The target was the protease stability complex PrcB-like protein from Thermoactinomycetaceae, possibly a single domain of it.

Target sequence: MEGDHKGERFLYRVLSVKEQKKLPKSLKTWLESIRAERGVHQYRHRGVLYLVIAAGMKPNPGHSLELTRVKKEGGTVELSIREKVPGAGRMHPQVISYPCLVIRVKGAVPRVVHAGTGKAFAKGGGSA

Starting minibinder: SKELKKAYDAAIDALNDFYQKTHDFIYEKIEDEDLEDRLSERLERKVEEIVDILYDIYKYLKKQQ

Predicted complex (target, then binder):
Amino acid sequence: MEGDHKGERFLYRVLSVKEQKKLPKSLKTWLESIRAERGVHQYRHRGVLYLVIAAGMKPNPGHSLELTRVKKEGGTVELSIREKVPGAGRMHPQVISYPCLVIRVKGAVPRVVHAGTGKAFAKGGGSA
Amino acid sequence: SKELKKAYDAAIDALNDFYQKTHDFIYEKIEDEDLEDRLSERLERKVEEIVDILYDIYKYLKKQQ
Repeated sequence: MEGDHKGERFLYRVLSVKEQKKLPKSLKTWLESIRAERGVHQYRHRGVLYLVIAAGMKPNPGHSLELTRVKKEGGTVELSIREKVPGAGRMHPQVISYPCLVIRVKGAVPRVVHAGTGKAFAKGGGSA
Repeated sequence: SKELKKAYDAAIDALNDFYQKTHDFIYEKIEDEDLEDRLSERLERKVEEIVDILYDIYKYLKKQQ
């Protein structure tokens, strides 16, 4: 038995904005290069996997992403992501934004899905 | 054995929640950047040690079934 089932030892941490500012320059440069592209992106740095979930370009800063669930089943790990839109009646500057979650993971590479629907988080899933 | 895996997964979930909240607390309250980094690194190492313990317990009990 290969006892090292990656999902059974899954550790993760969502990086705060403050921590993101302290990331290595190569990772920060890469992050800027991909954040306009909706999807799930991966970057390995010194043995650590950084998972970036990008909503793509949005018309204002009122859009955001939230990790709502981590499900572990059968050695597989699934992250559920909710895209949040600006609330009715809230005022936001008309400034383009690139909402992302940056998650430091160890163990399995998780699948990323939309909360509620369970469909894979992929290109073409978001509209402004 | 489904019950064993469920209990183990719950323990790992609680540990991940602790890890996240403690990390956020460090970065929210501590303004010394070097201290922040040192405490965050120590926290991660300790969390990994706890995972090792939990996994060893899980493996042992799984073999008993």

All structures and binding outcomes described here were computed, not measured.

## Round 1: Positions 33 and 59

Binder glutamate 33, in the loop between the helices, was changed to aspartate, and lysine 59 to glutamine. Glu33 had grazed the target's Lys22, while Lys59 had no steady partner.

The pair was predicted to be advantageous and became the current lead. Asp33 made a salt bridge and a backbone hydrogen bond with Lys22, perhaps because the shorter acid fitted better. Gln59 only brushed the target's Glu8.

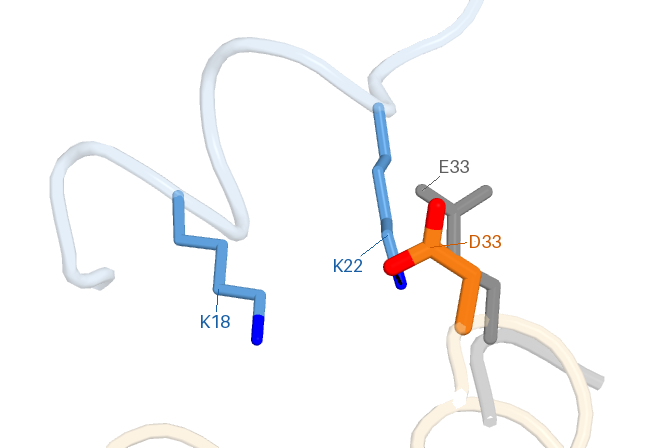
Glutamate 33 to aspartate beside target Lys18 and Lys22, with the old side chain gray, the new one orange and target residues blue. The close-ups each come from a single predicted structure, whose polar contacts are dashed; some don't hold up in repeat predictions, and the text doesn't count them.

## Round 2: Positions 9 and 16

In the first helix, aspartate 9 became glutamate and asparagine 16 became serine. Asp9 had rested against the target's Lys72. Asn16 had hydrogen-bonded to the backbone of target Phe10 and Tyr12 and touched Leu11.

The variant came out far behind in the prediction. Both new residues made only glancing contact. Serine was probably too short to reach the exposed strand backbone.

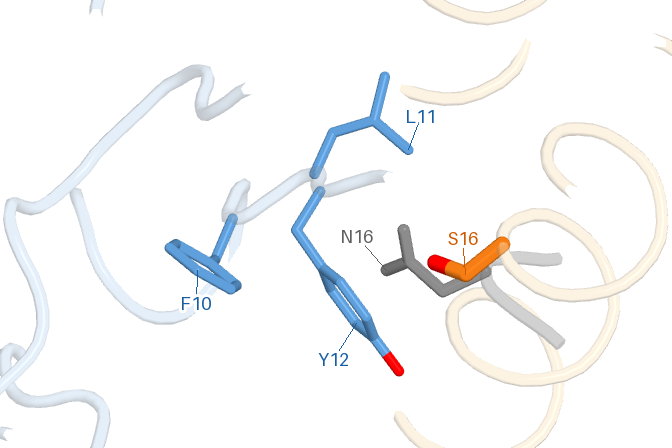
Asparagine 16 to serine, with target Phe10, Leu11 and Tyr12.

## Round 3: Positions 9 and 30

Aspartate 9, against target Lys72, again became glutamate, now with isoleucine 30 to methionine. The loop residue Ile30 had made a backbone hydrogen bond with target Lys18.

This pair was predicted to be highly damaging and was dropped. Glu9 found no stable partner, and Met30 lost the hydrogen bond. Replacing a branched side chain with a flexible one may have unsettled the loop.

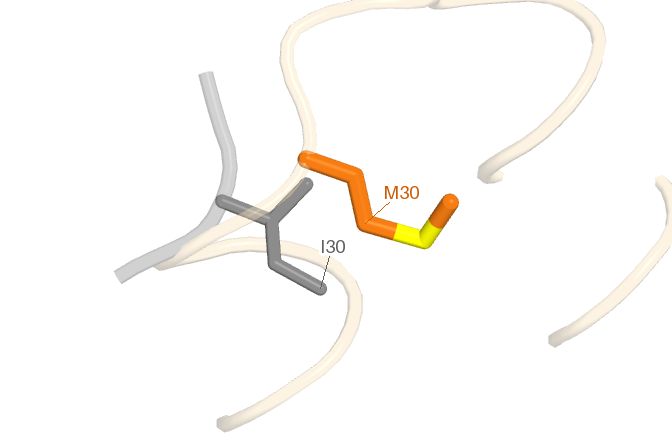
Isoleucine 30 to methionine, with no target residue near enough to draw.

## Round 4: Positions 7, 23 and 36

Alanine 7 became isoleucine, histidine 23 serine, and glutamate 36 proline. Ala7 had no lasting target contact. His23 had hydrogen-bonded to target Arg13 and Glu19, and Glu36, in the second helix, had salt bridges to target Lys18 and Lys22.

The trio outperformed the current lead in silico and replaced it. Ile7 stayed off the interface, and Pro36 gave up the salt bridges. Ser23 kept a hydrogen bond to Arg13, and binder Ser40 gained one. The smaller residue at 23 may have made room for the arginine, though no substitution was tested alone.

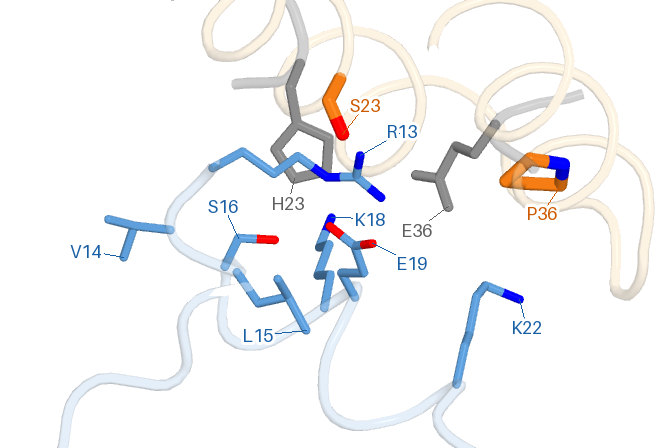
Histidine 23 to serine and glutamate 36 to proline, near target Arg13, Lys18, Glu19 and Lys22.

## Round 5: Positions 42 and 51

In the second helix, arginine 42 became glutamate and valine 51 phenylalanine. Arg42 had no steady target partner, while Val51 lay against the target's Arg9.

The prediction was strongly deleterious, so neither was kept. Glu42 remained away from the target and Phe51 still met Arg9, leaving the loss unexplained by the contacts.

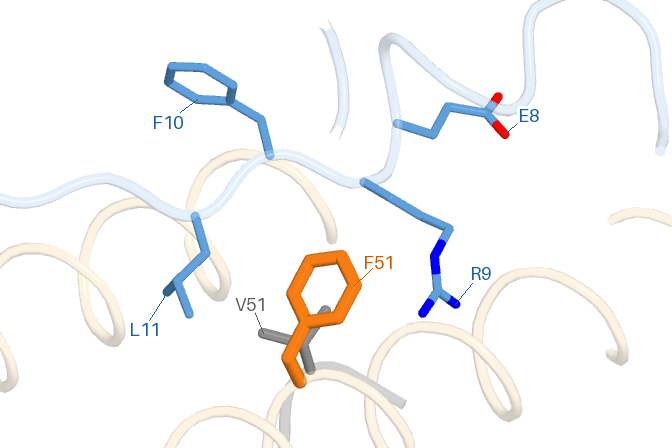
Valine 51 to phenylalanine, with target Glu8, Arg9, Phe10 and Leu11.

## Round 6: Positions 9 and 19

Aspartate 9, now only skimming target Lys72, became glutamate, and tyrosine 19 became phenylalanine. Tyr19 had covered target Leu11, Tyr12 and Arg13, hydrogen-bonding to the arginine.

The substitutions were predicted to be tolerated, and the current lead stayed. Glu9 also skimmed Lys72. Phe19 lay on Arg13 without the hydrogen bond, while binder Glu44 gained a salt bridge to that arginine. The hydroxyl therefore looked dispensable, and Glu9 seemed a less likely cause of the earlier losses than its companions.

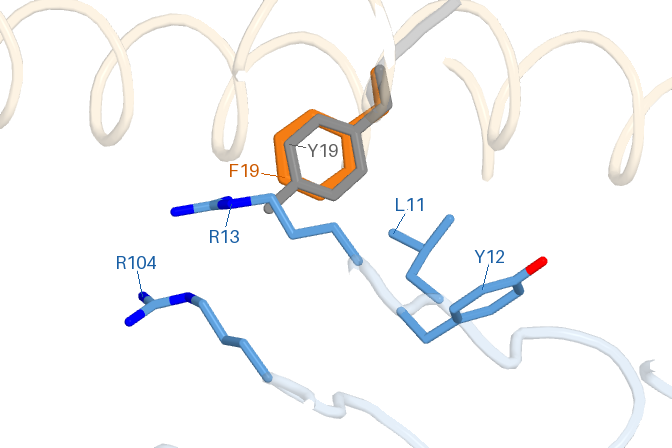
Tyrosine 19 to phenylalanine, with target Leu11, Tyr12, Arg13 and Arg104.

## Round 7: Positions 5 and 16

Lysine 5 was changed to leucine and asparagine 16 to glutamate. They had hydrogen-bonded to the target backbone at Lys72 and Tyr12, respectively.

The variant underperformed badly in silico and was discarded. The binder took a different pose, with Leu5 against target Glu2 and Glu16 salt-bridged to target Arg9. Neither side chain can donate a hydrogen bond, which may have cost the helix its alignment.

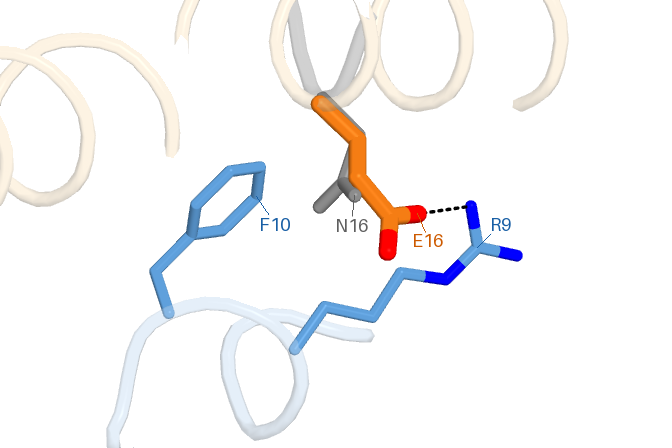
Asparagine 16 to glutamate near target Arg9 and Phe10, with the old binder laid onto the new pose.

## Round 8: Positions 44 and 51

Glutamate 44 became arginine, and valine 51 again became phenylalanine. Glu44 had formed salt bridges with target Arg104 and Lys106, and Val51 had touched target Arg9.

The predicted effect was neutral, and the pair was not adopted. Arg44 put a like charge beside Arg104, while Phe51 spread across target Arg9, Phe10, Leu11 and Lys106. Wider packing may have offset the repulsion. Phenylalanine alone thus seemed insufficient to explain round 5.

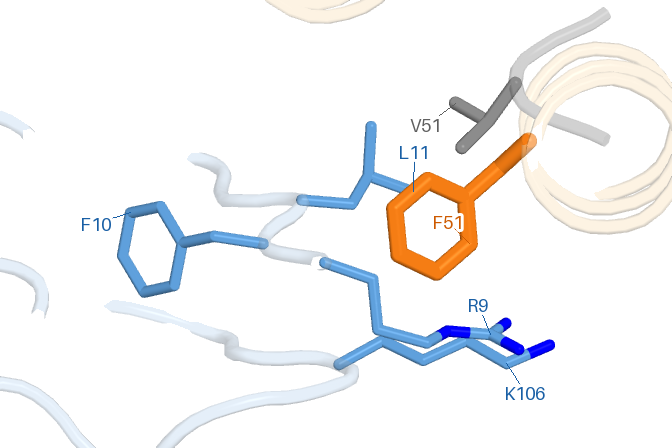
Valine 51 to phenylalanine, with target Arg9, Phe10, Leu11 and Lys106.

## Round 9: Position 47

Valine 47, on the second helix against target Leu11, was trimmed to alanine.

This single substitution was predicted to be beneficial and was carried forward. Ala47 still touched Leu11. Binder Asn16 regained contacts with target Phe10 and Leu11 that had lapsed in round 4, and Glu44 formed a salt bridge with target Arg13. The smaller side chain plausibly let the helices settle closer to the strand.

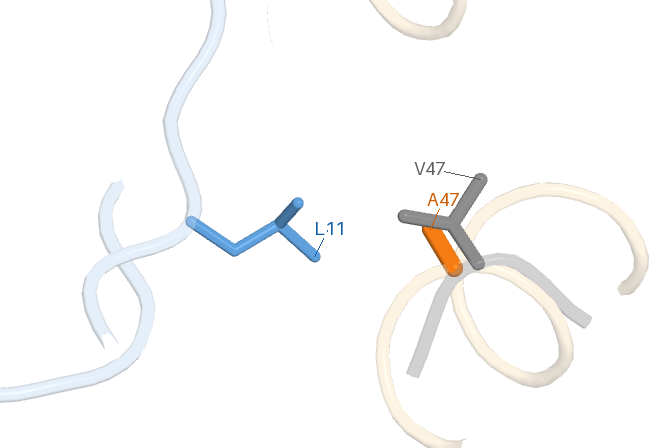
Valine 47 to alanine beside target Leu11.

## Round 10: Positions 28 and 48

Glutamate 28 became leucine and glutamate 48 arginine. They had formed salt bridges with target Lys18 and Lys106, respectively.

The variant came out behind in the prediction and was set aside. Leu28 kept just a backbone hydrogen bond to Lys18. Arg48 bonded to the backbone of target Arg9 but sat near its positive charge, and binder Glu44 lost its bridge to Lys106. Removing acids probably suited this basic surface poorly.

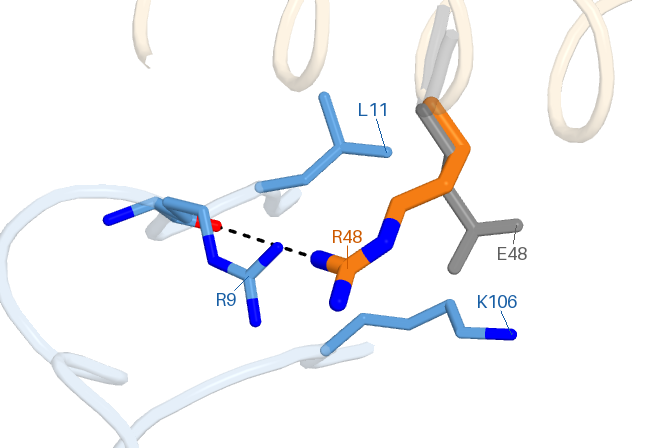
Glutamate 48 to arginine, with target Arg9, Leu11 and Lys106.

## Round 11: Position 23

Serine 23, hydrogen-bonded to target Arg13, was changed to phenylalanine.

The substitution was predicted to be very damaging and was not retained. Phe23 pressed against Arg13, but both its own position and binder Ser40 lost their hydrogen bonds to it. Serine and histidine had each offered the arginine a polar partner, whereas this ring probably just crowded it.

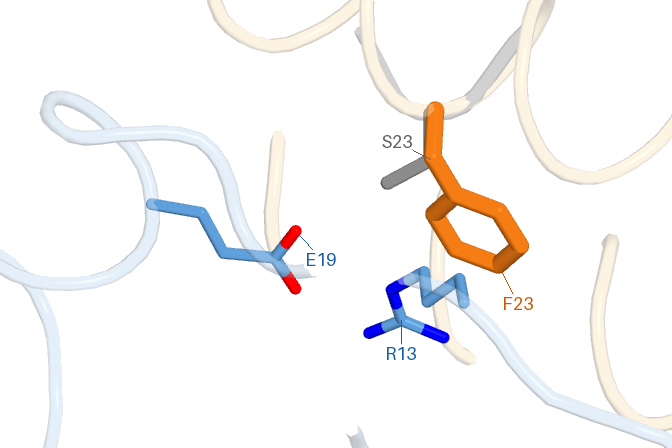
Serine 23 to phenylalanine, with target Arg13 and Glu19.

## Round 12: Position 36

Proline 36, resting on target Lys22, became aspartate.

The prediction was essentially unchanged, and proline stayed. Asp36 formed salt bridges with target Lys18 and Lys22, but binder Glu28 lost its hold on Lys18. The new acid apparently traded one pairing for another.

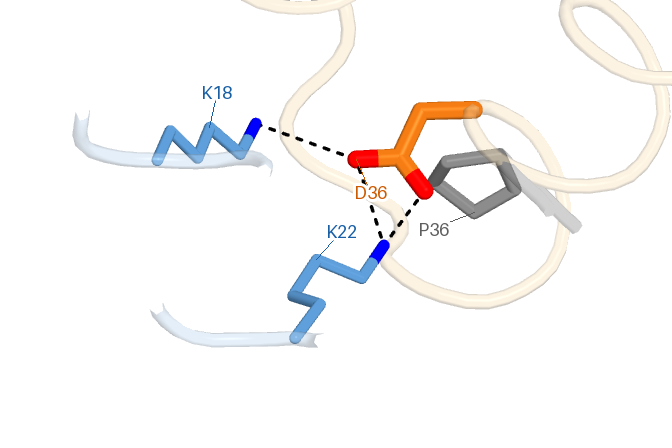
Proline 36 to aspartate, with target Lys18 and Lys22.

## Round 13: Positions 8, 13 and 33

Tyrosine 8 became arginine, aspartate 13 glutamate, and aspartate 33 serine. Tyr8 had lain against target Glu8 and bonded to its backbone. Asp13 had a salt bridge to target Lys72, and Asp33 a backbone hydrogen bond with target Lys22.

The trio fell far behind in silico and was rejected. No reliable pose emerged, so new contacts could not be read. Added positive charge near a basic surface was one possible cause.

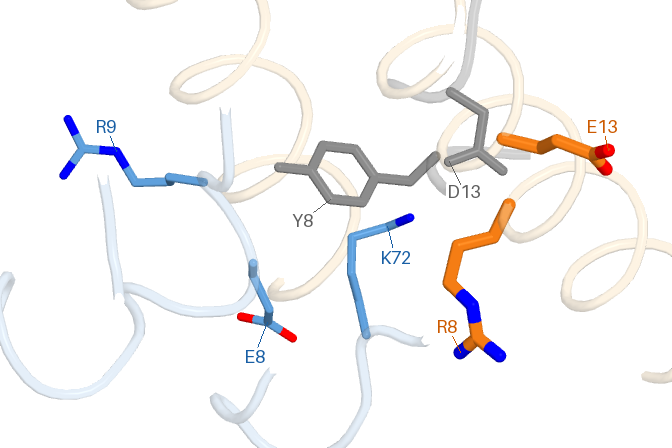
Tyrosine 8 to arginine and aspartate 13 to glutamate, laid onto the earlier pose near target Glu8, Arg9 and Lys72.

## Round 14: Positions 12 and 33

Isoleucine 12 became threonine and aspartate 33 asparagine. Ile12 had lightly touched target Glu8, Phe10 and Lys72, while Asp33 had its backbone hydrogen bond with target Lys22.

The pair came out ahead in the prediction and became the current lead. Asn33 preserved that bond, and Thr12 added one to Lys72, although binder Asn16 again lost target Phe10 and Leu11. A hydroxyl probably suited the lysine better than a hydrocarbon did, but the effects were not separated.

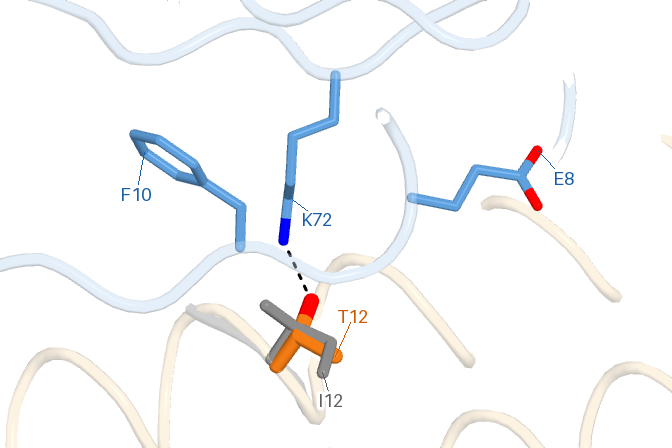
Isoleucine 12 to threonine, with target Glu8, Phe10 and Lys72.

## Round 15: Positions 20 and 27

Glutamine 20 was changed to glutamate and tyrosine 27 to phenylalanine. Gln20 had lain along target Arg13 and Val14, hydrogen-bonding to the Val14 backbone. Tyr27 had rested on target Glu19 and Lys22.

These substitutions were predicted to be severely deleterious and were dropped. Both residues kept their packing, but Glu20 lost the backbone bond. The missing amide donor was a likely cause, though the tyrosine hydroxyl may also have mattered.

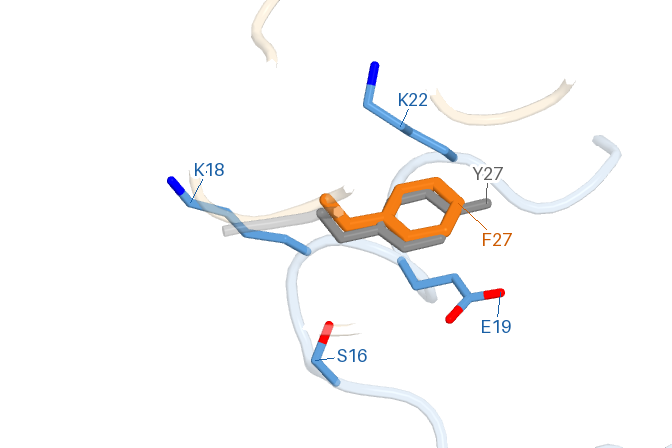
Tyrosine 27 to phenylalanine, with target Ser16, Lys18, Glu19 and Lys22.

## Round 16: Positions 5, 19 and 48

Lysine 5 became tyrosine, tyrosine 19 asparagine, and glutamate 48 glutamine. Lys5 had bonded to the backbone of target Lys72, Tyr19 had covered target Leu11 through Arg13, and Glu48 had paired with target Lys106.

The variant greatly underperformed in silico, leaving the current lead in place. Tyr5 bonded to the backbone of target Lys72 and Glu73, but Asn19 and Gln48 scarcely reached their neighbors. Losing the ring and the salt bridge probably outweighed that gain.

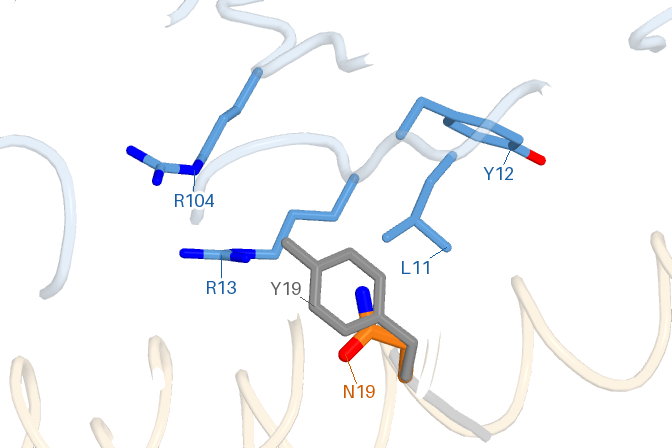
Tyrosine 19 to asparagine, with target Leu11, Tyr12, Arg13 and Arg104.

## Round 17: Positions 9 and 37

Aspartate 9 became glutamine and aspartate 37 glutamate. They had made only faint contact with target Lys72 and Lys22, respectively.

The pair was predicted to be tolerated, without advantage, and was not kept. Glu37 formed a salt bridge with Lys22. Gln9 bonded to the Lys72 backbone as binder Lys5 let go of it, so gains and losses may have cancelled.

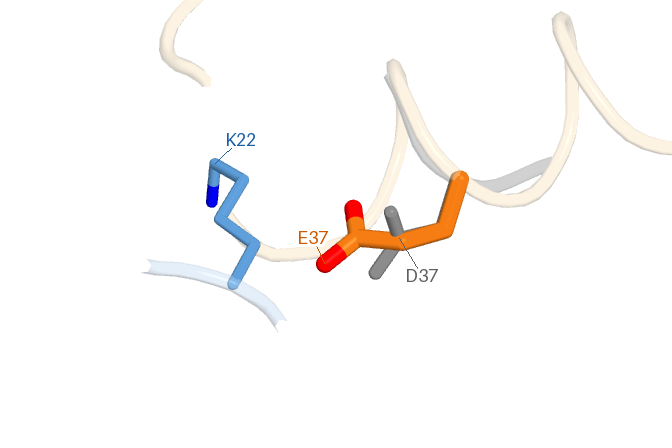
Aspartate 37 to glutamate beside target Lys22.

## What the predictions favored

The best design came from round 14 and finished far ahead of the start, with a confidently predicted interface. It carried Ile7, Thr12, Ser23, Asn33, Pro36, Ala47 and Gln59.

Final sequence: SKELKKIYDAATDALNDFYQKTSDFIYEKIEDNDLPDRLSERLERKAEEIVDILYDIYQYLKKQQ

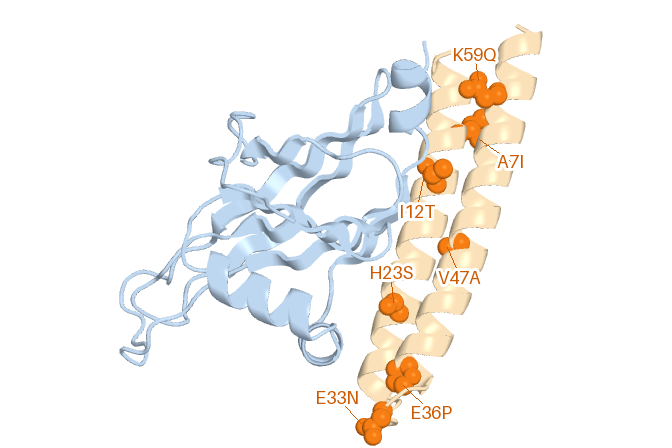
The final complex, with the target pale blue, the binder pale orange and side chains that differ from the start as orange spheres.

The predictions favored a binder gripping the target's strand from Phe10 to Val14. Amides at binder positions 16 and 20 bonded to its backbone, and an aromatic ring at 19 lay over Arg13. The clearest single-substitution evidence supported small side chains nearby: alanine over valine at 47, against target Leu11, and serine over phenylalanine at 23, beside target Arg13.

Around this center, the modelled interface matched the target's positive charges. Binder Thr12 and Asp13 met Lys72, Glu28 met Lys18, Glu44 met Arg13 and Arg104, Glu48 met Lys106, and Asp52 met Arg9. Binder positions 9, 36 and 37 appeared more permissive, and extra salt bridges to target Lys22 from the latter two brought no predicted gain.

The predictions argued against a bulky nonpolar residue at 23. Less directly, because those substitutions came in combinations, they disfavored replacing the amides at 16 and 20, the ring at 19, the acid at 48 or the loop's Ile30.